# Nanobody substitutions at the helical face of a bacterial Hpt domain

A lone lysine stood among the leucines, phenylalanines and acidic residues of a largely helical site on the target, a bacterial Hpt domain-containing protein. The binder was a nanobody (VHH). All structures and effects on binding described here came from computational prediction, with none measured in a laboratory.

Target sequence: MAYDPGTLEAALSAAVGSDLALIAELRRAFMESAERQLDLLSRARCDANWTMAALKLKGLCASFGVNSVMDLADEALESAPGDPVILRRIRDAIALVEGETRD

Starting nanobody: EVQLVESGGGLVQPGGSLTLSCAASGFVDGLDVMAWYRQAPGKKRELVAGISRGGSTSYMDSVKGRFTISRDNAKNSVYLQMNSLRAEDTAVYYCARFVSDRADLDLEVHWGQGTLVTVSS

In silico complex, binder last:
């Protein structure tokens, strides 16, 4: 399923305007936060840690309109903690978002 | 806990001036972008101006030259100087803070309660 690569940039522009420096600061912070939550999700050893990481990733993505990753985080909440398939899908989705925001 | 308190709204004549203030609580050692938004009745909330910790600023086109955003990092406060006010500037103005903590990289958005600016004869 294709995600909308313009959604993150549109959300950032709506949040802090068209200034490239402000957009770049928020984009970097978003990507760092998403990667942190994926790392925590991949290392989770109990239901509580898994659920917390998935909820934080979902909330982050919802706030910035990144529906592709948000939907996968939602699926992770219904998955068994440690599910390697959902972890791979989230990792791949985050990587796609990062590739589109590098410019 | 991060909290935002706006002040400075009120009734002003067209062509007048107001200064809005937003005091933030809570130290943040990562991302710290502060902004002013406004929402007129029946309209969507829109960005008015934003400012980074380092002083980079952004303005919506309709306020450029009339509004100035500034911040005092020592007081953890952001200000919006509004000059040459017009009726279309009437709105509730909200302070927002985009923060992340270097320790957990949690990116959050916090909103104030809003302060009403009315520009009327």
């Amino acid at each position: 399923m294709a995600y909308d690569p313009g959604t993150l940039e549109a959300a950032l522009s709506a949040a802090v305007g068209s200034d490239l420096a402000l957009i770049a600061e928020l984009r970097r912070a978003f990507m760092e936060s998403a990667e942190r939550q994926l790392d925590l999700l991949s290392r989770a050893r109990c239901d509580a840690n898994w659920t917390m990481a998935a909820l934080k990733l979902k909330g982050l993505c919802a706030s910035f309109g990144v529906n592709s990753v948000m939907d996968l985080a939602d699926e992770a909440l219904e998955s068994a903690p440690g599910d390697p398939v959902i972890l791979r899908r989230i990792r791949d989705a985050i990587a796609l978002v990062e590739g589109e925001t590098r410019d | 806990e991060v909290q935002l308190v706006e002040s400075g709204g009120g009734l002003v004549q067209p062509g007048g001036s107001l200064t809005l203030s937003c005091a933030a609580s809570g130290f943040v050692d990562g991302l710290d972008v502060m902004a002013w938004y406004r929402q007129a009745p029946g309209k969507k909330r829109e960005l008015v101006a934003g400012i980074s910790r380092g002083g980079s600023t952004s303005y919506m086109d309709s306020v450029k030259g009339r509004f100035t955003i500034s911040r005092d990092n020592a007081k953890n406060s952001v200000y919006l100087q509004m000059n040459s006010l017009r009726a279309e500037d009437t709105a509730v103005y909200y302070c927002a803070r985009f923060v992340s903590d270097r320790a957990d990289l949690d990116l959050e958005v916090h909103w104030g309660q809003g302060t009403l600016v009315t520009v009327s004869s």

Numbering runs sequentially along each chain and follows no antibody scheme. Every substitution was in the binder, and each variant was compared with the parent sequence, meaning the best design up to that point.

## 1. Ser100Tyr and Asp104Trp

In CDR3, Ser100 grazed target Ala29 and Asp104 grazed target Arg36. Replacing both left predicted affinity about the same. Tyr100 packed against target Ala29 and hydrogen-bonded to Glu32, while the Trp104 backbone bonded to target Arg36. Binder Arg102 also came near target Arg28, and repulsion may have offset the gains. Neither substitution was kept.

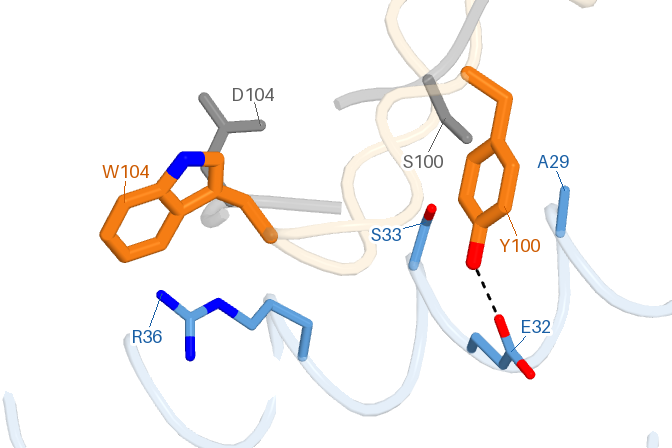
Ser100Tyr and Asp104Trp near target Ala29, Glu32 and Arg36, with old side chains gray, new ones orange and target residues blue. Dashes in these pictures mark polar contacts in a single prediction; the text follows the consensus of the predictions, so the two can differ.

## 2. Thr57Lys and Ser58Asn

In CDR2, Thr57 lay at the fringe of target Asp19 and Leu22, and Ser58 hydrogen-bonded to the backbone of target Val16. The variant ranked worse. It had no reliable pose, and the pair alone could not show which substitution did the harm.

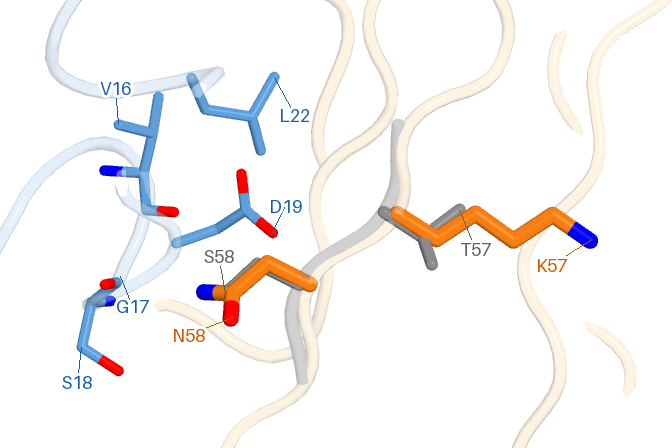
Thr57Lys and Ser58Asn laid onto the parent pose, beside target Val16, Asp19 and Leu22.

## 3. Ser58Asn

Asparagine again replaced the serine that bonded to the target Val16 backbone, this time with Thr57 intact. Predicted affinity decreased. The binder could not be placed with confidence, so Ser58Asn was damaging by itself, perhaps because a longer amide could not reproduce the hydroxyl's close approach to the backbone.

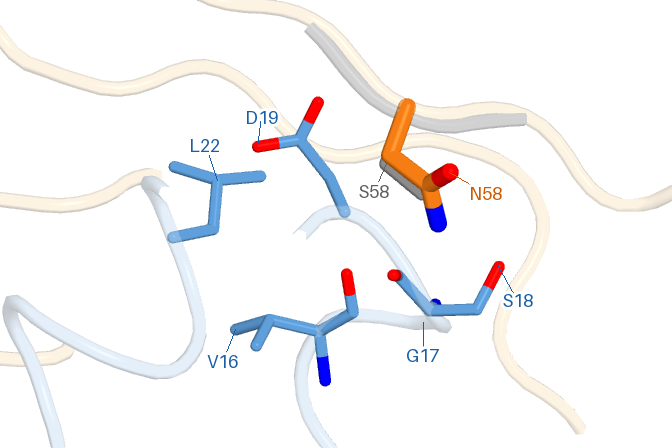
Ser58Asn laid onto the parent pose, beside target Val16 through Asp19.

## 4. Leu31Val and Gly50Asp

Leu31 in CDR1 rested on target Glu25, Leu26 and Ala29, while Gly50 in CDR2 just reached target Leu22. The pair was computed to be unfavorable. No dependable pose emerged. Shortening the leucine or burying a carboxylate could each have been responsible.

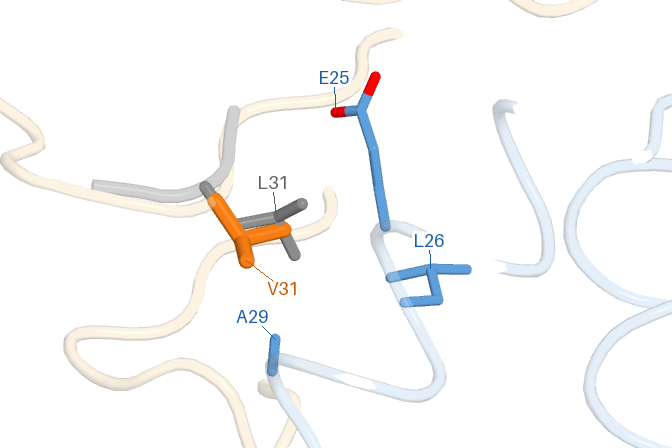
Leu31Val laid onto the parent pose, with target Glu25, Leu26 and Ala29.

## 5. Asp104Ile

Asp104 in CDR3 made only marginal contact with target Arg36. With isoleucine there, the design ranked worse, and its pose was uncertain. Tryptophan had been tolerated alongside Ser100Tyr, so lost charge seemed an incomplete explanation. The loop may have accommodated a beta-branched residue poorly.

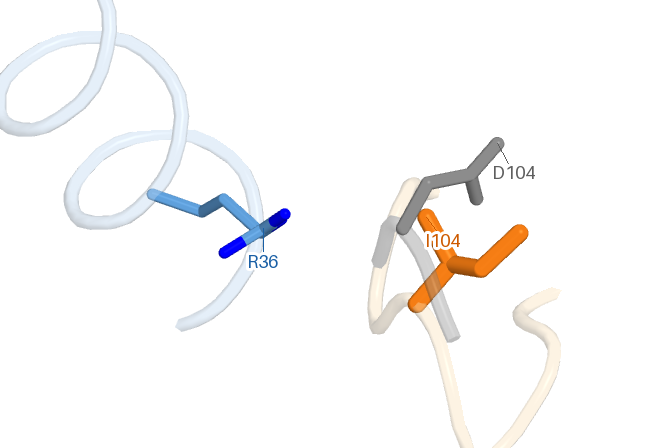
Asp104Ile beside target Arg36.

## 6. Asp106Tyr

Asp106 in CDR3 packed against target Lys56 and formed a salt bridge with it. Tyrosine increased predicted affinity and entered the parent sequence. It lay against target Gln37, Lys56 and Leu60 and hydrogen-bonded to the backbone of Lys56 and Leu60. Broader packing with an anchored hydroxyl apparently outweighed the ion pair.

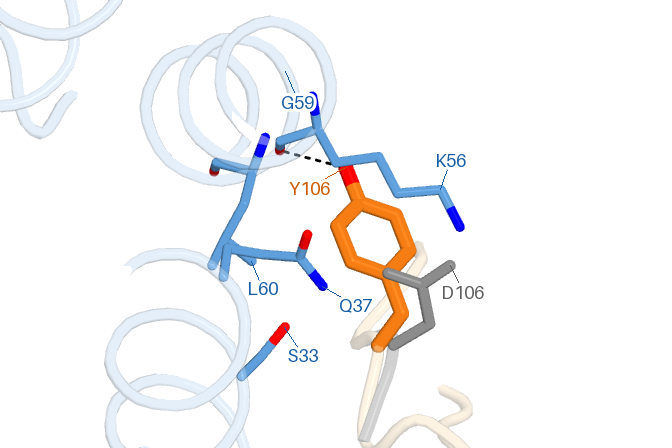
Asp106Tyr among target Gln37, Lys56 and Leu60.

## 7. Leu105Gly and Tyr106Ile

Leu105 leaned on target Arg36 and bonded through its backbone to target Ser33, next to Tyr106 and its contacts with target Gln37, Lys56 and Leu60. The double substitution ranked worse. Gly105 held no stable contact, and Ile106 kept the packing on target Gln37 and Lys56 but lost Leu60 and the hydrogen bonds. Losses at either position could have explained the decline.

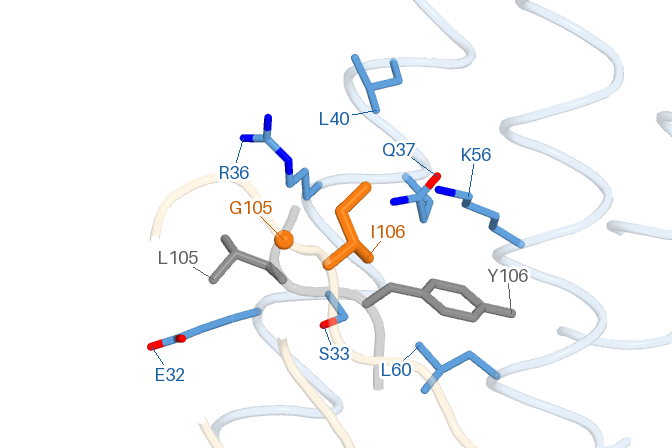
Leu105Gly and Tyr106Ile with target Ser33, Arg36, Gln37, Lys56 and Leu60.

## 8. Phe98Tyr and Leu107Pro

In CDR3, Phe98 contacted target Ala15, Leu26 and Phe64. Leu107 sat against target Ala29, Phe30, Leu60 and Phe64, with its backbone bonded to target Ser33. Predicted affinity decreased, and no convincing pose remained. Proline lacks a backbone NH and tyrosine brought a hydroxyl into nonpolar surroundings, so either might have been at fault.

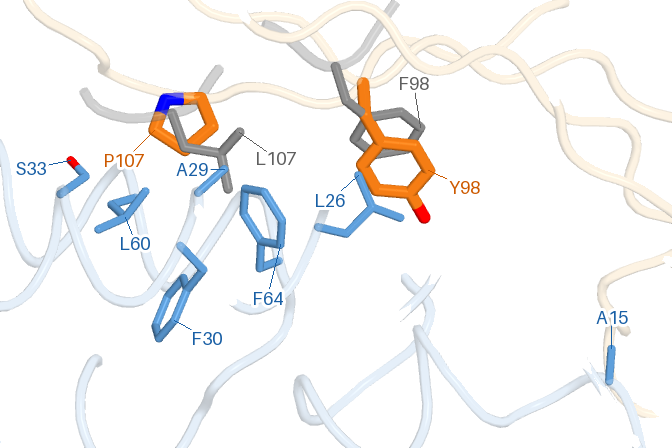
Phe98Tyr and Leu107Pro with target Leu26, Phe30, Ser33, Leu60 and Phe64.

## 9. Gly50Ala

Alanine added a methyl group to Gly50, which had scarcely touched target Leu22. The variant ranked far better and became the parent sequence. Ala50 packed against target Val16. The methyl probably filled a nonpolar gap, and replacing a flexible glycine may also have steadied CDR2.

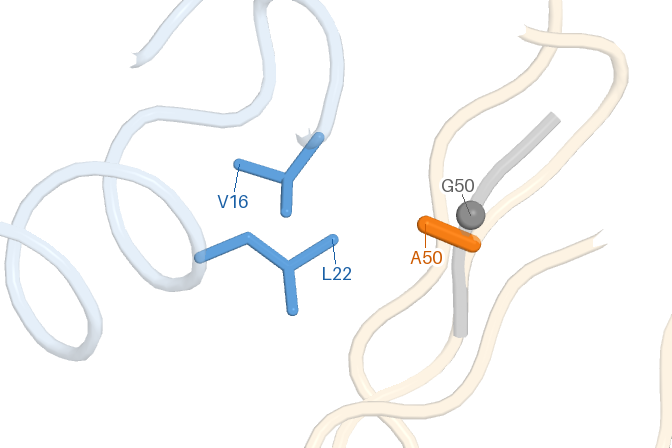
Gly50Ala near target Val16 and Leu22.

## 10. Ala50Thr

Threonine replaced the Ala50 that rested on target Val16. This was computed to be unfavorable. Thr50 only brushed target Val16 and Leu22, and binder Ser58 lost its bond to the Val16 backbone. Binder Leu31 and Leu47 also lost their packing on target Ala29 and Ala15, respectively. A polar branch so near the backbone may have disturbed the fit.

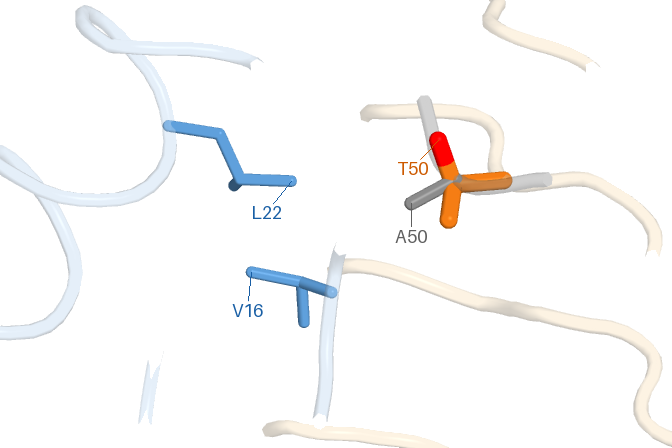
Ala50Thr near target Val16 and Leu22.

## 11. Ser58Asp and Tyr106Phe

Ser58 bonded to the backbone of target Val16 and Ser18, while Tyr106 packed on target Gln37, Lys56 and Leu60 and bonded to the Lys56 backbone. Together the substitutions decreased predicted affinity. Asp58 made hydrogen bonds to target Ser18 and Asp19, but Phe106 retained only packing on target Lys56. The cost may have come from losing the tyrosine hydroxyl or from placing an acid beside target Asp19.

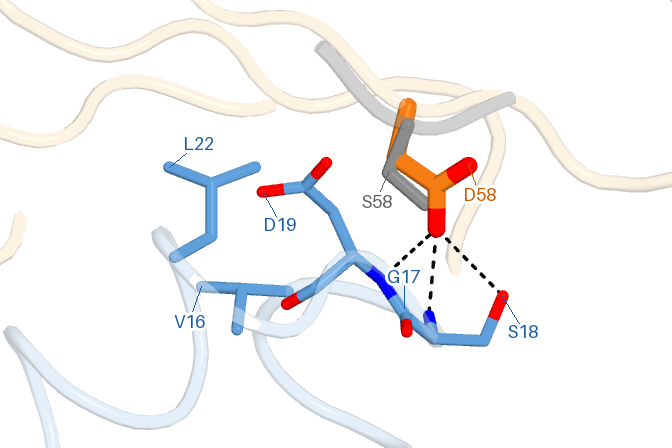
Ser58Asp beside target Val16, Gly17, Ser18 and Asp19.

## 12. Phe98Glu

Glutamate took the place of Phe98, which now lay on target Ala15, Val16 and Leu26. Predicted affinity decreased sharply. There was no trustworthy pose to inspect, but exchanging an aromatic ring for a charge plausibly lost packing and added a desolvation cost.

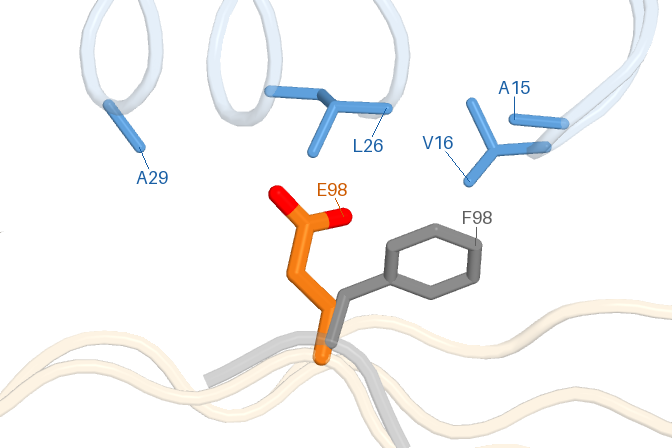
Phe98Glu laid onto the parent pose, with target Ala15, Val16 and Leu26.

## 13. Ser52Thr

Ser52 in CDR2 lightly touched target Leu22 and Glu25. The threonine variant ranked far worse. Thr52 still only grazed target Leu22, and although binder Ser58 gained packing on target Asp19, binder Leu31, Ala50 and Leu105 lost theirs on target Ala29, Val16 and Arg36, respectively. The extra methyl may have unsettled the wider interface, since its own contacts did not explain so large a drop.

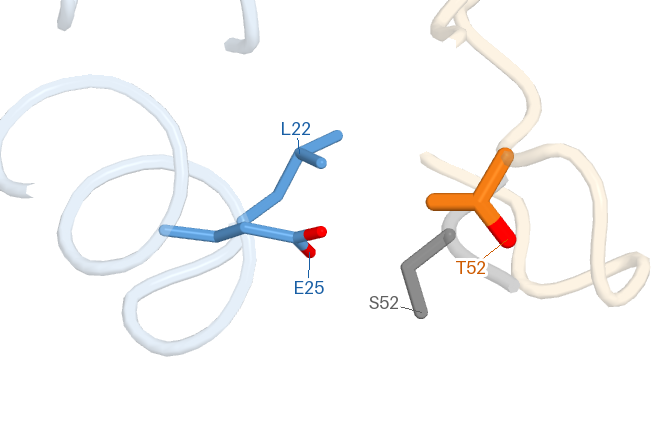
Ser52Thr beside target Leu22 and Glu25.

## 14. Ser56Leu

Ser56 in CDR2 skirted target Asp19, Ala21 and Leu22. Leucine was computed to be roughly neutral and was not carried forward. It packed on target Ala21, a contact perhaps too peripheral to matter.

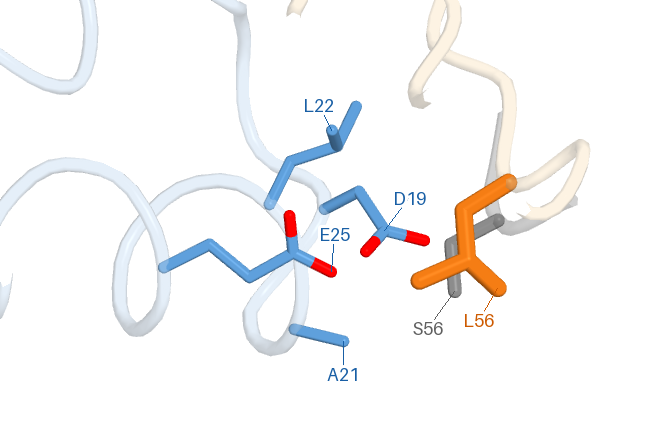
Ser56Leu near target Asp19, Ala21 and Leu22.

## 15. Phe98Pro

Proline replaced the Phe98 ring that covered target Ala15, Val16 and Leu26. The substitution was computed to be strongly unfavorable, and the binder's placement became uncertain. Proline probably left the nonpolar patch uncovered and may have distorted the base of CDR3.

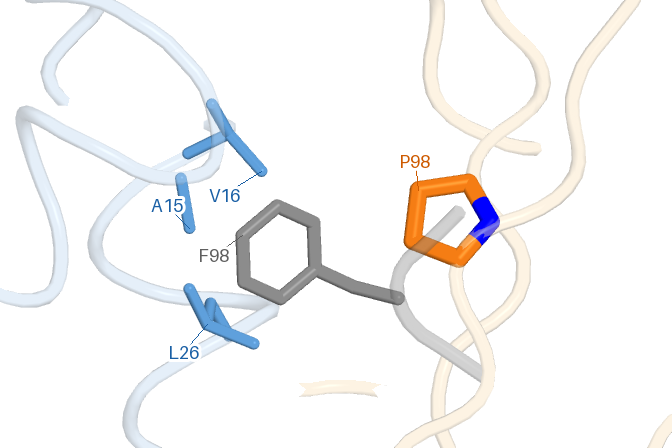
Phe98Pro with target Ala15, Val16 and Leu26.

## 16. Ala50Tyr and Ser100Met

Ala50 packed against target Val16, and Ser100 hardly reached target Ala29. Predicted affinity increased, and both substitutions joined the parent sequence. Tyr50 packed on target Asp19 and Leu22 and hydrogen-bonded to Asp19, while Met100 lay on target Ala29 and Glu32.

Nearby, binder Ser58 gained a bond to target Asp19, and the bond from framework Tyr37 moved from the backbone of target Ala15 to that of Val16, though CDR1 lost some packing. Tyrosine apparently reached partners that threonine could not, but neither substitution was tested alone, so the gain belonged to the pair.

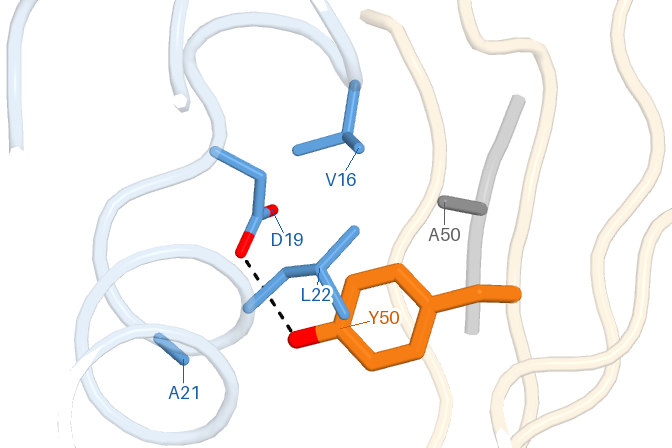
Ala50Tyr among target Val16, Asp19 and Leu22.

## 17. Tyr106Arg

Tyr106 remained against target Gln37, Lys56 and Leu60, bonded to the target backbone. Arginine ranked worse. It only skimmed target Gly59 and Ser63, the pose shifted, and binder Tyr50 lost hold of target Asp19. A flexible cation near target Lys56 was likely a poor replacement for the anchored ring.

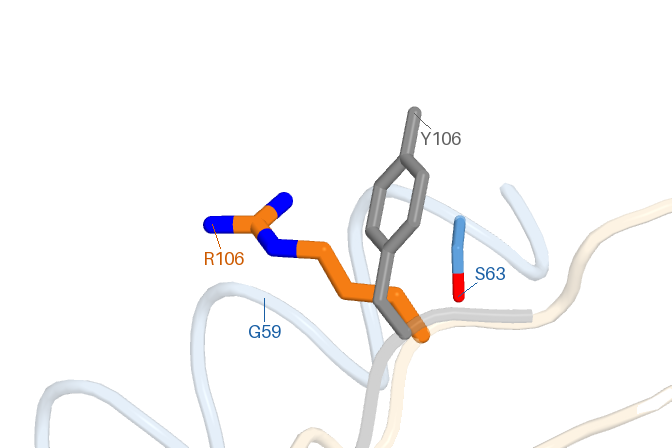
Tyr106Arg near target Gly59 and Ser63, with the parent binder laid onto the new pose.

## 18. Phe98Trp

Tryptophan enlarged the ring of Phe98, which touched target Val16, Leu26 and Phe64. Predicted affinity decreased. Trp98 kept those partners and added target Ala15, and some neighboring contacts also formed. However, binder Leu107 lost its packing on target Leu60, as did binder Val109 on target Phe64. The larger ring may have wedged that part of CDR3 away.

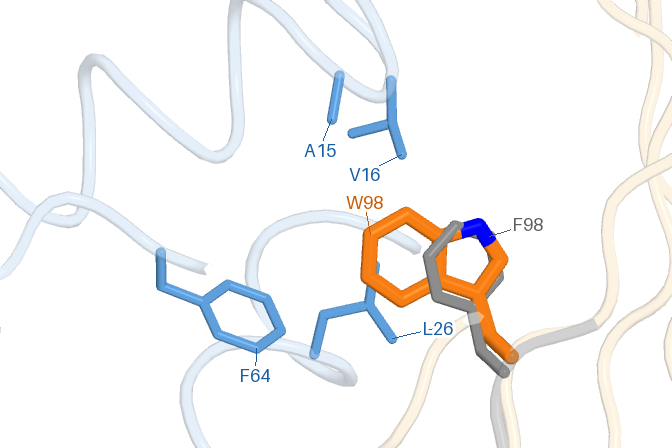
Phe98Trp among target Ala15, Val16, Leu26 and Phe64.

## 19. Val33His

Binder Val33 in CDR1 made only slight contact with target Leu22 and Glu25. With histidine, the design ranked far worse. No reliable pose was available to explain why, although a larger, polar ring may not have fitted the space valine occupied.

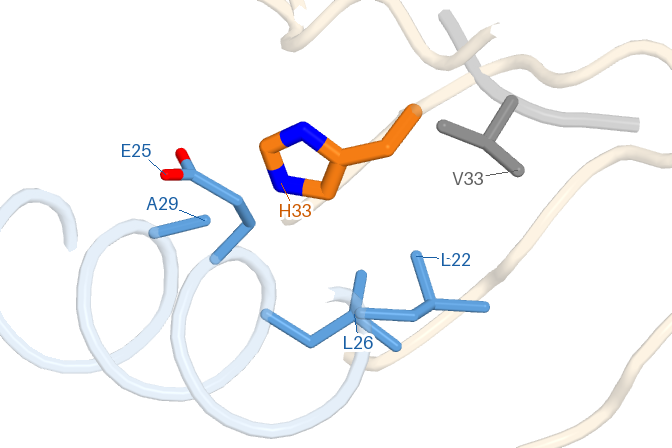
Val33His near target Leu22, Glu25 and Leu26.

## What the predictions favored

The best design was variant 16, which carried Gly50Tyr, Ser100Met and Asp106Tyr relative to the start. It ranked far better than the starting nanobody, and its interface was predicted with confidence.

Final nanobody: EVQLVESGGGLVQPGGSLTLSCAASGFVDGLDVMAWYRQAPGKKRELVAYISRGGSTSYMDSVKGRFTISRDNAKNSVYLQMNSLRAEDTAVYYCARFVMDRADLYLEVHWGQGTLVTVSS

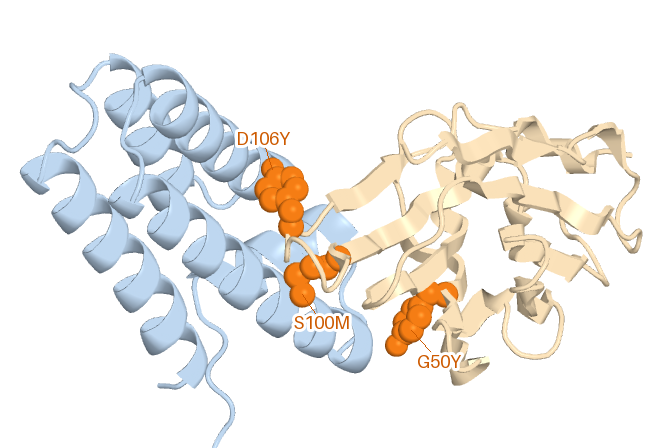
The final complex, with the target pale blue, the binder pale orange and side chains that differ from the start as orange spheres.

The predictions favored a nonpolar CDR3 core, with binder Phe98, Leu107 and Val109 together covering target Val16, Leu26, Phe30, Leu60 and Phe64. Phenylalanine outranked every replacement tried at binder position 98. Backbone bonds from Leu105 and Leu107 tied the loop to target Ser33. Beside target Lys56, tyrosine at binder position 106 was preferred to either charge tested, apparently because it combined packing with hydrogen bonds to the target backbone.

Around target Val16, Asp19 and Leu22, the favored binder kept Tyr37 and small serines at positions 52 and 58. Position 50 did much better with alanine than glycine, and better again with tyrosine when accompanied by Met100, which covered target Ala29 and Glu32.

The predictions argued against charge, proline or extra bulk at binder position 98, the beta-branched residues tried at 50, 52 and 104, asparagine at 58 and histidine at 33. Contacts alone were an unreliable guide: added packing at position 56 brought no predicted gain, while Val33 and Ser52 hardly touched the target yet were among the costliest residues to replace.